Biochemist: The target is a bacterial ferrous iron transporter FeoA-like domain-containing protein.

Target sequence: MSNKVLSSLNVGQLAVISQINASNQKKIKLLGLGINTGASISILRNRSGDMVIAMGNARISLGKTLATLIEVKEL

Starting minibinder: SEFDKAMDKLEKIAKNILKELKPSKEELEEAIKIIAKEVAKEIKKEKIKFDEEDLKDAAYILTNRIFSYLGIDDFDLGPELTEEMLDEIEKYLQ

Modelled complex:
């Protein structure tokens, strides 16, 4: 399956983070949230790219400026 | 979803306020207070039923609308300002 941008996924979709196309500063911020390649996620909210995702038992809020920089493989 | 229907209304309020107010970055906290007040009024008027997580998600999304207007990175000010948005909305819901 081709990679998709995280912010393009709909509520209820499952995915795995495949690539983070961000500066080192933003990658560090994302790692602080627990967001890294290989992580399994599902989409809880998506309002024009401003997202809430589930990662295990955690709910993670992610704005569109970061969500557009993350590639996922849809499951 | 009921959350998405509610957010259509609340985000429109935020958008309209930003167009009228045209806040600078220095006026960010003022914009939060004005938007939070009007959002709380709409929640009460329309009897929107948000649980605790809905309200937190709404505050986050509304704060990001302000960030998008101002061109701010969502991590520069995000957690503290989202908390302020939430606190202000809750203040007027009481």
């Amino acid at each position: 399956m081709s990679n998709k941008v995280l912010s393009s996924l709909n509520v209820g979709q499952l995915a795995v983070i495949s690539q983070i196309n961000a500066s080192n500063q933003k990658k560090i911020k994302l790692l602080g949230l627990g967001i890294n390649t290989g992580a399994s996620i599902s989409i809880l909210r998506n309002r024009s790219g401003d997202m809430v995702i589930a990662m295990g038992n955690a709910r993670i809020s992610l704005g569109k400026t970061l969500a557009t920089l993350i590639e996922v493989k849809e499951l | 979803s009921e959350f998405d229907k509610a957010m259509d209304k609340l985000e429109k309020i935020a958008k309209n306020i930003l167009k009228e107010l045209k806040p600078s970055k220095e006026e960010l906290e003022e914009a939060i207070k004005i938007i939070a007040k009007e959002v709380a009024k709409e929640i009460k008027k329309e009897k929107i039923k948000f649980d605790e997580e809905d309200l937190k998600d709404a505050a986050y999304i509304l704060t990001n609308r302000i960030f998008s207007y101002l061109g701010i990175d969502d991590f520069d000010l995000g957690p503290e300002l989202t908390e302020e948005m939430l606190d202000e909305i809750e203040k007027y819901l009481q």

Structural biologist: All structures and binding outcomes here are predictions, with no measurements behind them.

Biochemist: What does glutamate in place of the binder's Pro79 do?

Structural biologist: Predicted affinity falls. Neither residue keeps contact with the target from this helix 4 position. Elsewhere, binder Asn64 gains a hydrogen bond to target Asp50, but binder Arg65 nears target Arg47, and that repulsion may contribute.

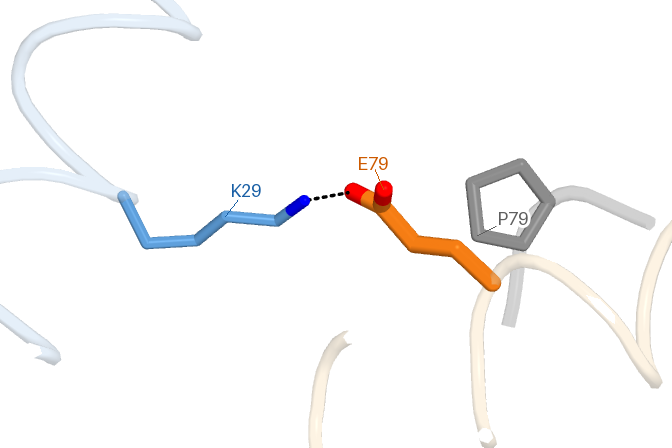
Glutamate (orange) in place of Pro79 (gray), with target Lys29 (blue). In every panel, a dashed line is a polar contact in that particular model; the text follows the consensus of the predictions, so the two can differ.

Biochemist: And serine in place of Ala6?

Structural biologist: That mutant scores far below the start. Neither side chain engages the target from helix 1. Binder Tyr60 loses its hydrogen bond to the backbone of target Leu62, but the contacts don't show why.

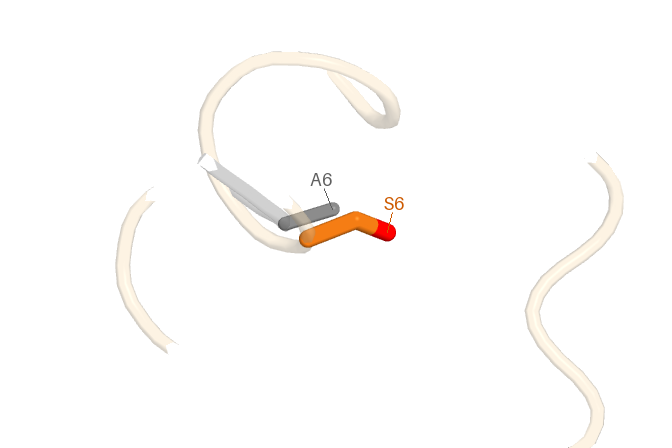
Serine in place of Ala6, with no target residue close enough to draw.

Biochemist: Tryptophan in place of Asp57, with asparagine in place of Arg65?

Structural biologist: Computed binding goes down sharply, and no reliable bound arrangement emerges. In helix 3, Asp57 forms salt bridges with target Arg45 and Arg59, while Arg65 pairs with target Asp50. Losing either charge could be responsible, as could tryptophan's bulk.

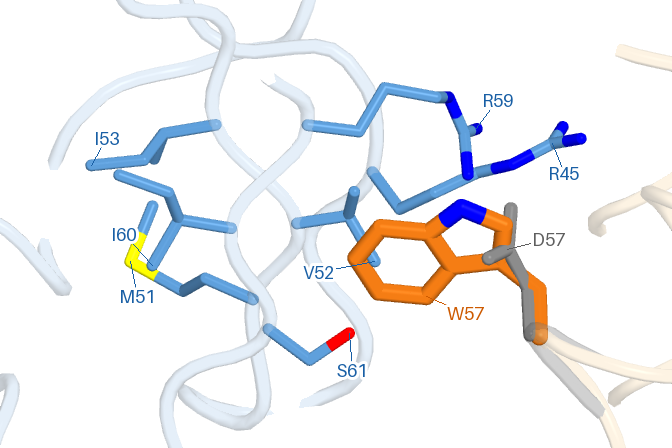
Tryptophan in place of Asp57, overlaid on the earlier pose, with target Arg45, Val52 and Arg59.

Biochemist: Phenylalanine in place of Tyr60, with leucine in place of Gly78?

Structural biologist: Predicted affinity rises, and this becomes the working design. The ring at 60 still lies against target Ser61, Leu62 and Gly63, though tyrosine's hydrogen bonds to the backbone there disappear. Position 78 makes no lasting target contact, but leucine may steady helix 4 better than flexible glycine. Either replacement could supply the gain.

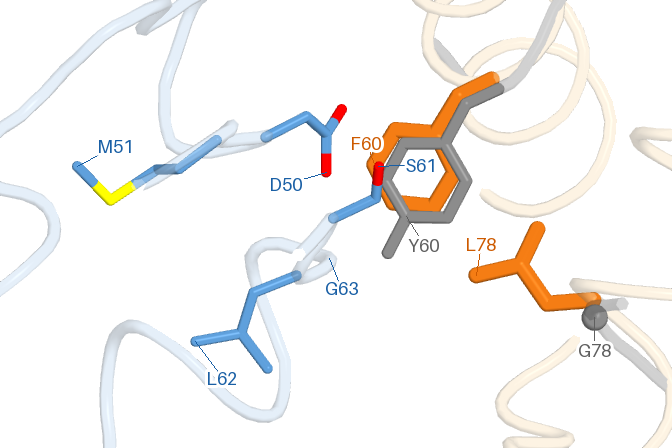
Phenylalanine in place of Tyr60 and leucine in place of Gly78, with target Ser61, Leu62 and Gly63.

Biochemist: What about methionine in place of Arg65?

Structural biologist: It scores far below the working design, with no dependable placement. Arginine bridges to target Asp50 and hydrogen-bonds to the backbone of target Arg47. Methionine's side chain can do neither, suggesting those bonds outweigh arginine's repulsion from target Arg47 and Lys64.

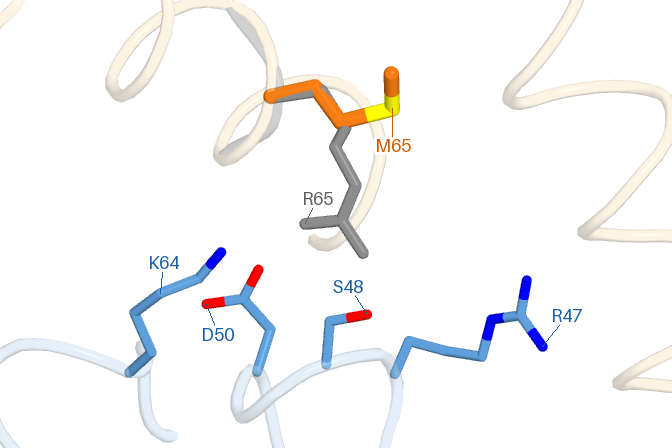
Methionine in place of Arg65, overlaid on the earlier pose, with target Arg47, Asp50 and Lys64.

Biochemist: Leucine in place of Phe3, and methionine in place of Phe75?

Structural biologist: They are predicted to diminish binding greatly, leaving the complex uncertain. Phe3 in helix 1 rests on target Arg45, and Phe75, in a loop, on target Lys29 and Leu66. Both replacements stay hydrophobic, so a broad, flat ring may matter at one or both sites.

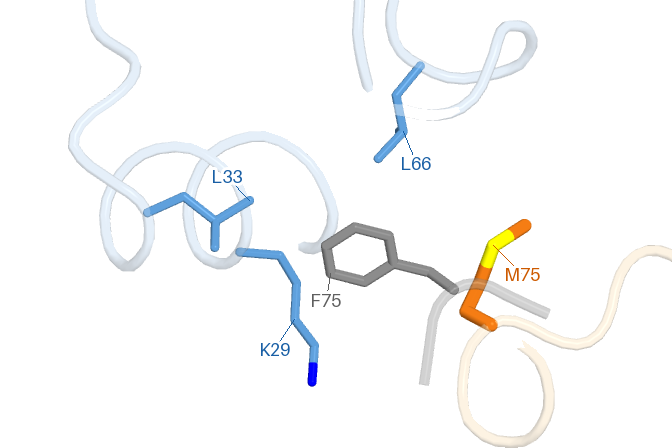
Methionine in place of Phe75, overlaid on the earlier pose, with target Lys29, Leu33 and Leu66.

Biochemist: Leucine in place of Glu53, and lysine in place of Phe75?

Structural biologist: Predicted affinity falls steeply, and the binder finds no convincing position. Leucine cannot keep the salt bridge from helix 3 to target Arg59, while lysine would bring positive charge beside target Lys29. Either could hurt.

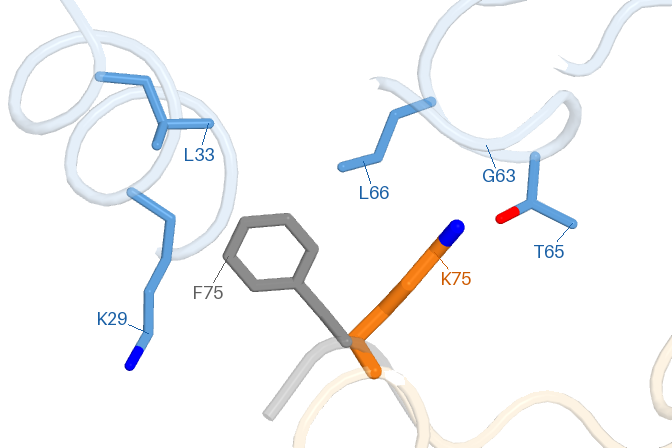
Lysine in place of Phe75, overlaid on the earlier pose, with target Lys29, Thr65 and Leu66.

Biochemist: Histidine in place of Phe60, with glutamate in place of Asp76?

Structural biologist: Computed binding goes down. Histidine hydrogen-bonds to the target backbone at Met51 and Leu62 but loses contact with Gly63. In the binder's loop, Glu76 touches target Lys29 without aspartate's salt bridge. The new bonds apparently don't cover the losses.

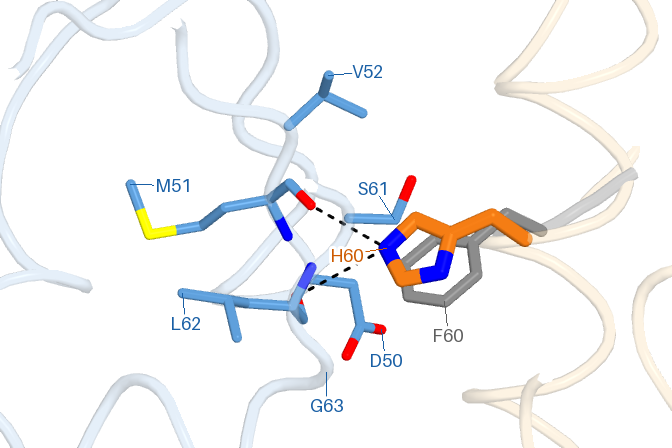
Histidine in place of Phe60, with target Met51, Ser61 and Leu62.

Biochemist: Aspartate in place of Phe3, and glycine in place of Asn64?

Structural biologist: This mutant scores far below the working design and cannot be placed reliably. It gives up the ring against target Arg45 and the side chain against target Asp50. Glycine may also loosen helix 3.

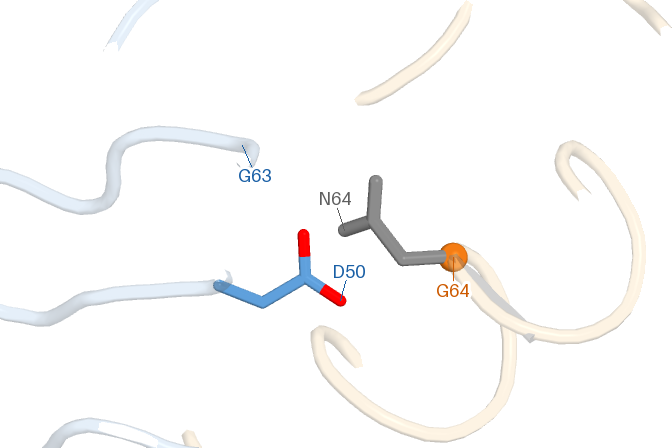
Glycine in place of Asn64, overlaid on the earlier pose, with target Asp50 and Gly63.

Biochemist: Tryptophan in place of both Phe60 and Asp76?

Structural biologist: Predicted affinity falls. Trp60 keeps the old contacts and spreads onto target Asp50, Met51 and Val52, while Trp76 leans on target Lys29 with no salt bridge. The lost charge pair may outweigh the added surface, or the larger rings may fit less well.

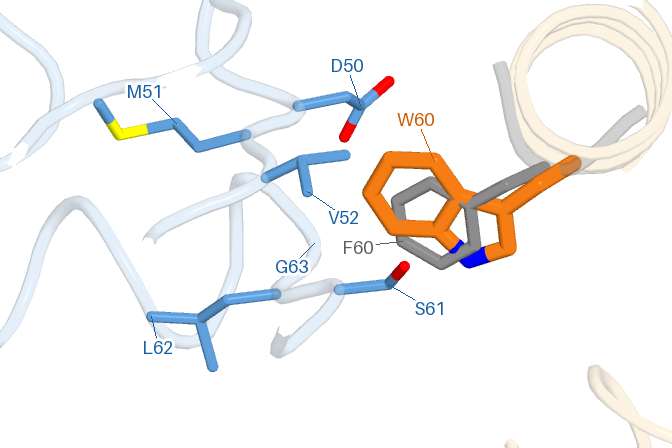
Tryptophan in place of Phe60, with target Asp50 to Val52 and Ser61 to Gly63.

Biochemist: Glutamate in place of Asp57, plus aspartate in place of Phe60?

Structural biologist: Computed binding goes far down, with no trustworthy complex. Glutamate keeps the charge but may be too long to fit between target Arg45 and Arg59. Aspartate removes the ring covering target Ser61 to Gly63 and could repel target Asp50.

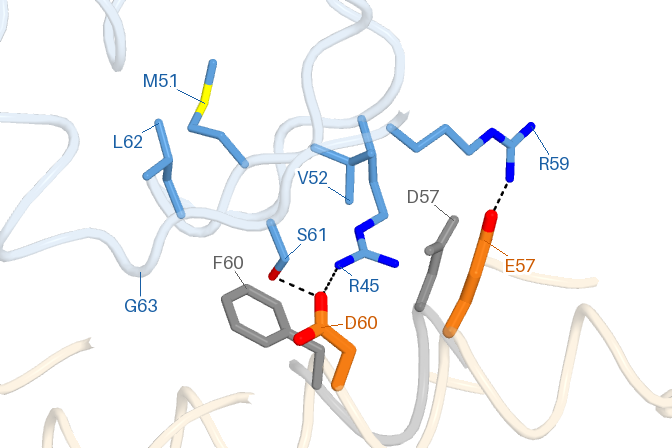
Glutamate in place of Asp57 and aspartate in place of Phe60, with target Arg45, Arg59 and Leu62.

Biochemist: Glutamate in place of Asp8, and histidine in place of Asn64?

Structural biologist: The pair is predicted to diminish binding severely, and the docking becomes uncertain. Asp8 in helix 1 pairs with target Arg47, and Asn64 sits against target Asp50. Both replacements are larger, so crowding is plausible.

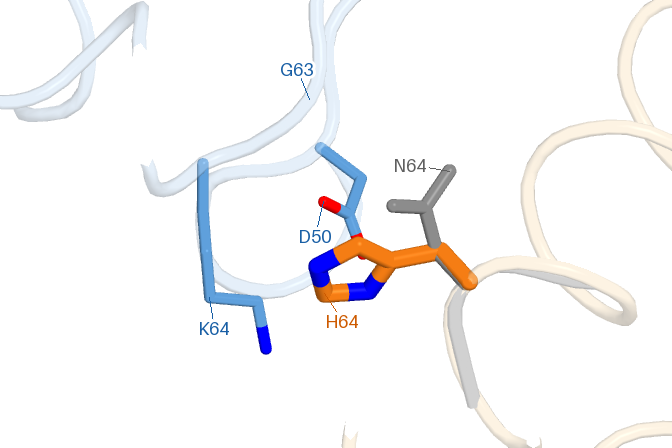
Histidine in place of Asn64, overlaid on the earlier pose, with target Asp50, Gly63 and Lys64.

Biochemist: Arginine in place of Glu11, with asparagine in place of Glu53?

Structural biologist: Predicted affinity falls a long way, leaving no clear binding mode. Glu11 in helix 1 pairs with target Arg47, and Glu53 with target Arg59. Reversing one charge and removing the other probably spoils the match to this basic surface.

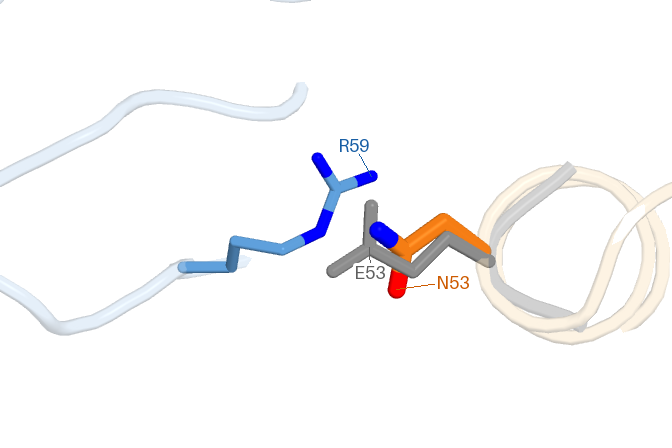
Asparagine in place of Glu53, with target Arg59.

Biochemist: Histidine in place of Glu11, and tyrosine in place of Phe60?

Structural biologist: That scores far below the working design, without a credible bound structure. Tyrosine is accommodated in the starting design, so suspicion falls on losing the salt bridge to target Arg47, though this mutant doesn't isolate it.

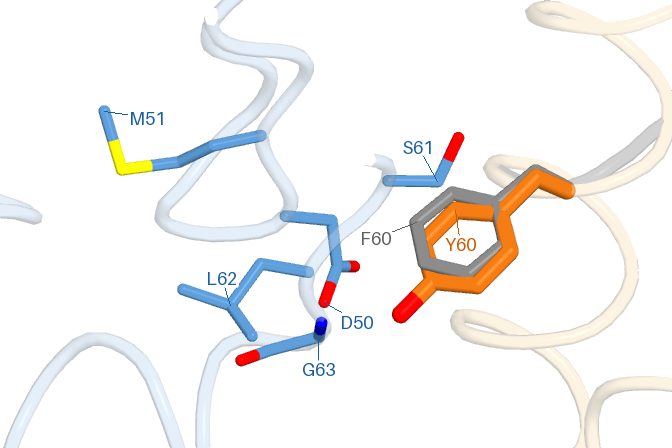
Tyrosine in place of Phe60, overlaid on the earlier pose, with target Ser61, Leu62 and Gly63.

Biochemist: Lysine in place of Ser24, and aspartate in place of Ser68?

Structural biologist: Together they are predicted to boost binding, and both join the working design. Neither serine holds on to the target, nor does Lys24 in its loop. Asp68 in helix 3 gains a salt bridge to target Lys64, despite lying near target Asp50, and binder Arg65 no longer has its charge close to target Arg47. Better charge pairing may explain the gain, though Lys24 could contribute.

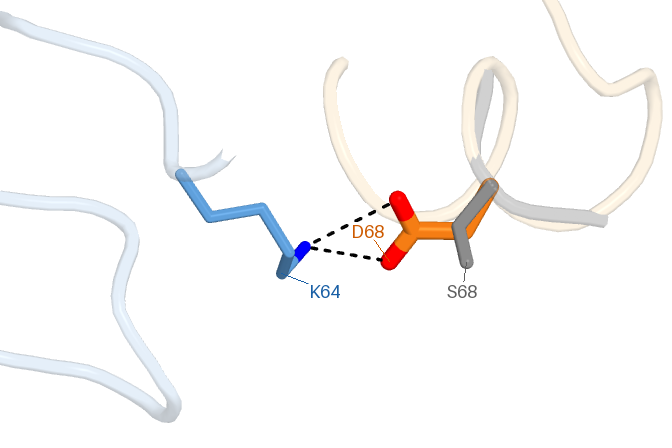
Aspartate in place of Ser68, with target Lys64.

Biochemist: Glutamate in place of Asp57, now with methionine in place of Phe60?

Structural biologist: Computed binding goes down heavily, and the binder's placement is unresolved. The longer acid may disturb the bridges to target Arg45 and Arg59, while methionine lacks the ring that now meets target Asp50, Ser61 and Leu62. Both Glu57 mutants also alter position 60, so the effects can't be separated.

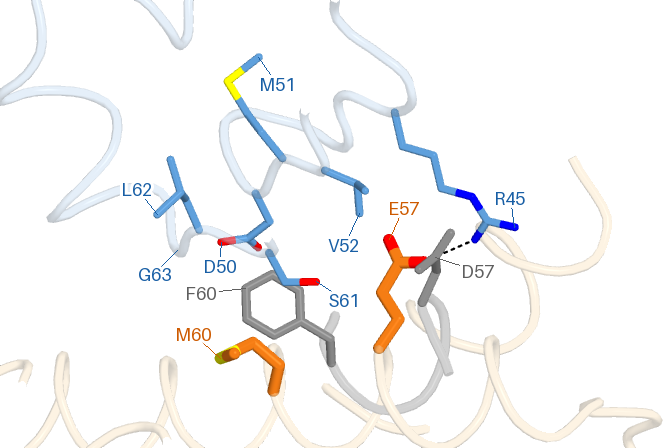
Glutamate in place of Asp57 and methionine in place of Phe60, with target Arg45, Asp50 and Leu62.

Biochemist: Aspartate in place of Glu53, with methionine in place of Phe75?

Structural biologist: Predicted affinity falls sharply, and the binder docks differently. Residue 53 leaves target Arg59 for Ser23, and residue 75 leaves target Lys26, Lys29 and Leu66 for Asn3, Lys4 and Glu71. The original site may need glutamate's reach, the ring, or both.

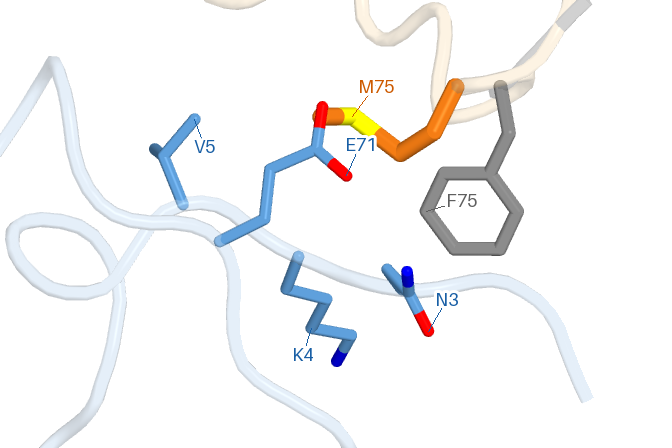
Methionine in place of Phe75, with the old binder overlaid on the new pose beside target Asn3, Lys4 and Glu71.

Biochemist: What does serine in place of Ala6 do in this working design?

Structural biologist: Computed binding goes up, and the replacement is kept. Residue 6 still has no stable target contact, but binder Asp4 gains a backbone hydrogen bond with target Arg47, perhaps through a small adjustment of helix 1. The same replacement scores far lower in the starting design, so its effect seems to depend on the surrounding sequence.

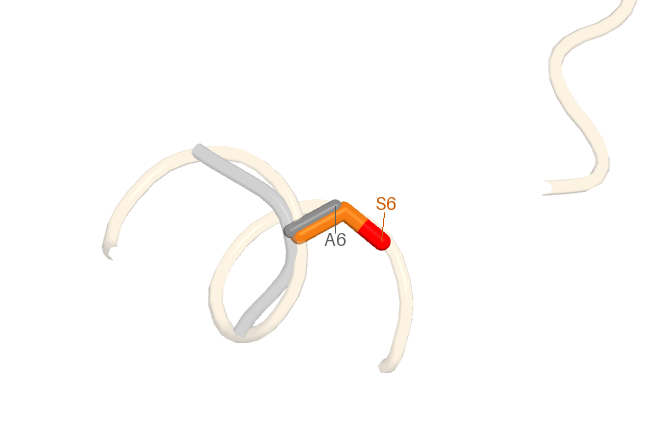
Serine in place of Ala6, with no target residue within drawing range.

Biochemist: And glutamate in place of Lys15?

Structural biologist: It scores far below the working design. Neither residue engages the target from helix 1, yet the binder shifts, and its Asp4 and Arg65 lose their backbone hydrogen bonds with target Arg47. The contacts don't explain the shift.

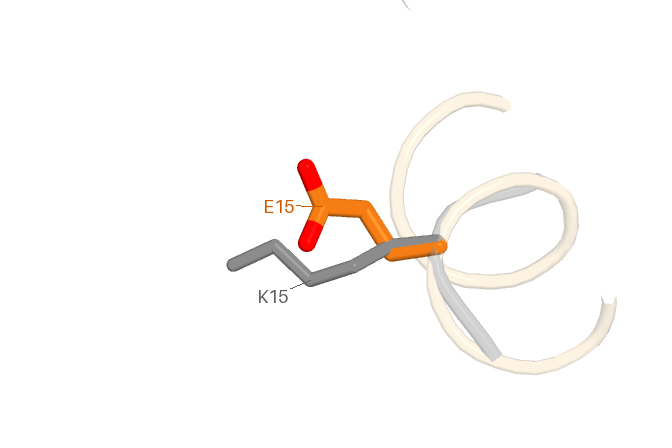
Glutamate in place of Lys15, with the old binder overlaid on the new pose and no target residue nearby.

Biochemist: Which design comes out best overall?

Structural biologist: The one with serine in place of Ala6, lysine in place of Ser24, phenylalanine in place of Tyr60, aspartate in place of Ser68 and leucine in place of Gly78. It scores far above the start, and its interface is predicted with confidence.

Final sequence: SEFDKSMDKLEKIAKNILKELKPKKEELEEAIKIIAKEVAKEIKKEKIKFDEEDLKDAAFILTNRIFDYLGIDDFDLLPELTEEMLDEIEKYLQ

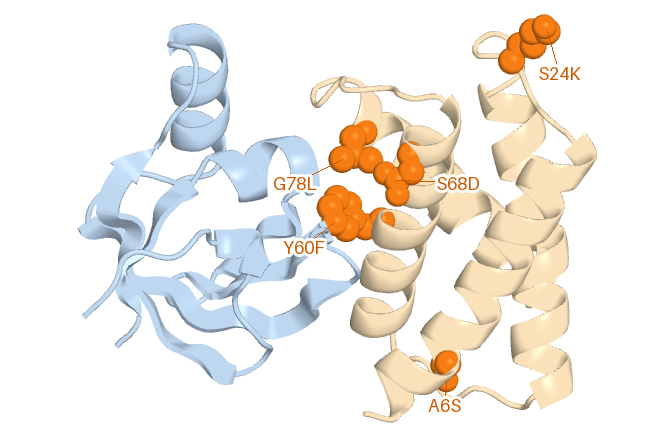
The final complex, with the target pale blue, the binder pale orange and side chains that differ from the start as orange spheres.

Biochemist: So what does this target want from a binder?

Structural biologist: The predictions favor acids facing the arginines on the target's strands: binder Asp4, Asp8 and Glu11 at Arg47, Asp54 and Asp57 at Arg45, and Glu53 and Asp57 at Arg59. The binder's Phe3, Met7 and Ile61 add nonpolar packing against target Arg45 and Arg47.

They also favor phenylalanine at 60, against target Ser61 and Leu62, and at 75, against target Lys26, Lys29 and Leu66. Target Asp50 is met by binder Asn64 and Arg65, and the case for that arginine is clearest because it is replaced on its own. Binder Asp68 and Asp76 pair with target Lys64 and Lys29, while binder Asp73 hydrogen-bonds to target Thr65.

The predictions argue against removing or reversing those charges, changing the acids' lengths, or exchanging the phenylalanines, though most of that evidence comes from paired replacements. Positions away from the interface can move computed binding either way, so each needs judging in the design that will carry it.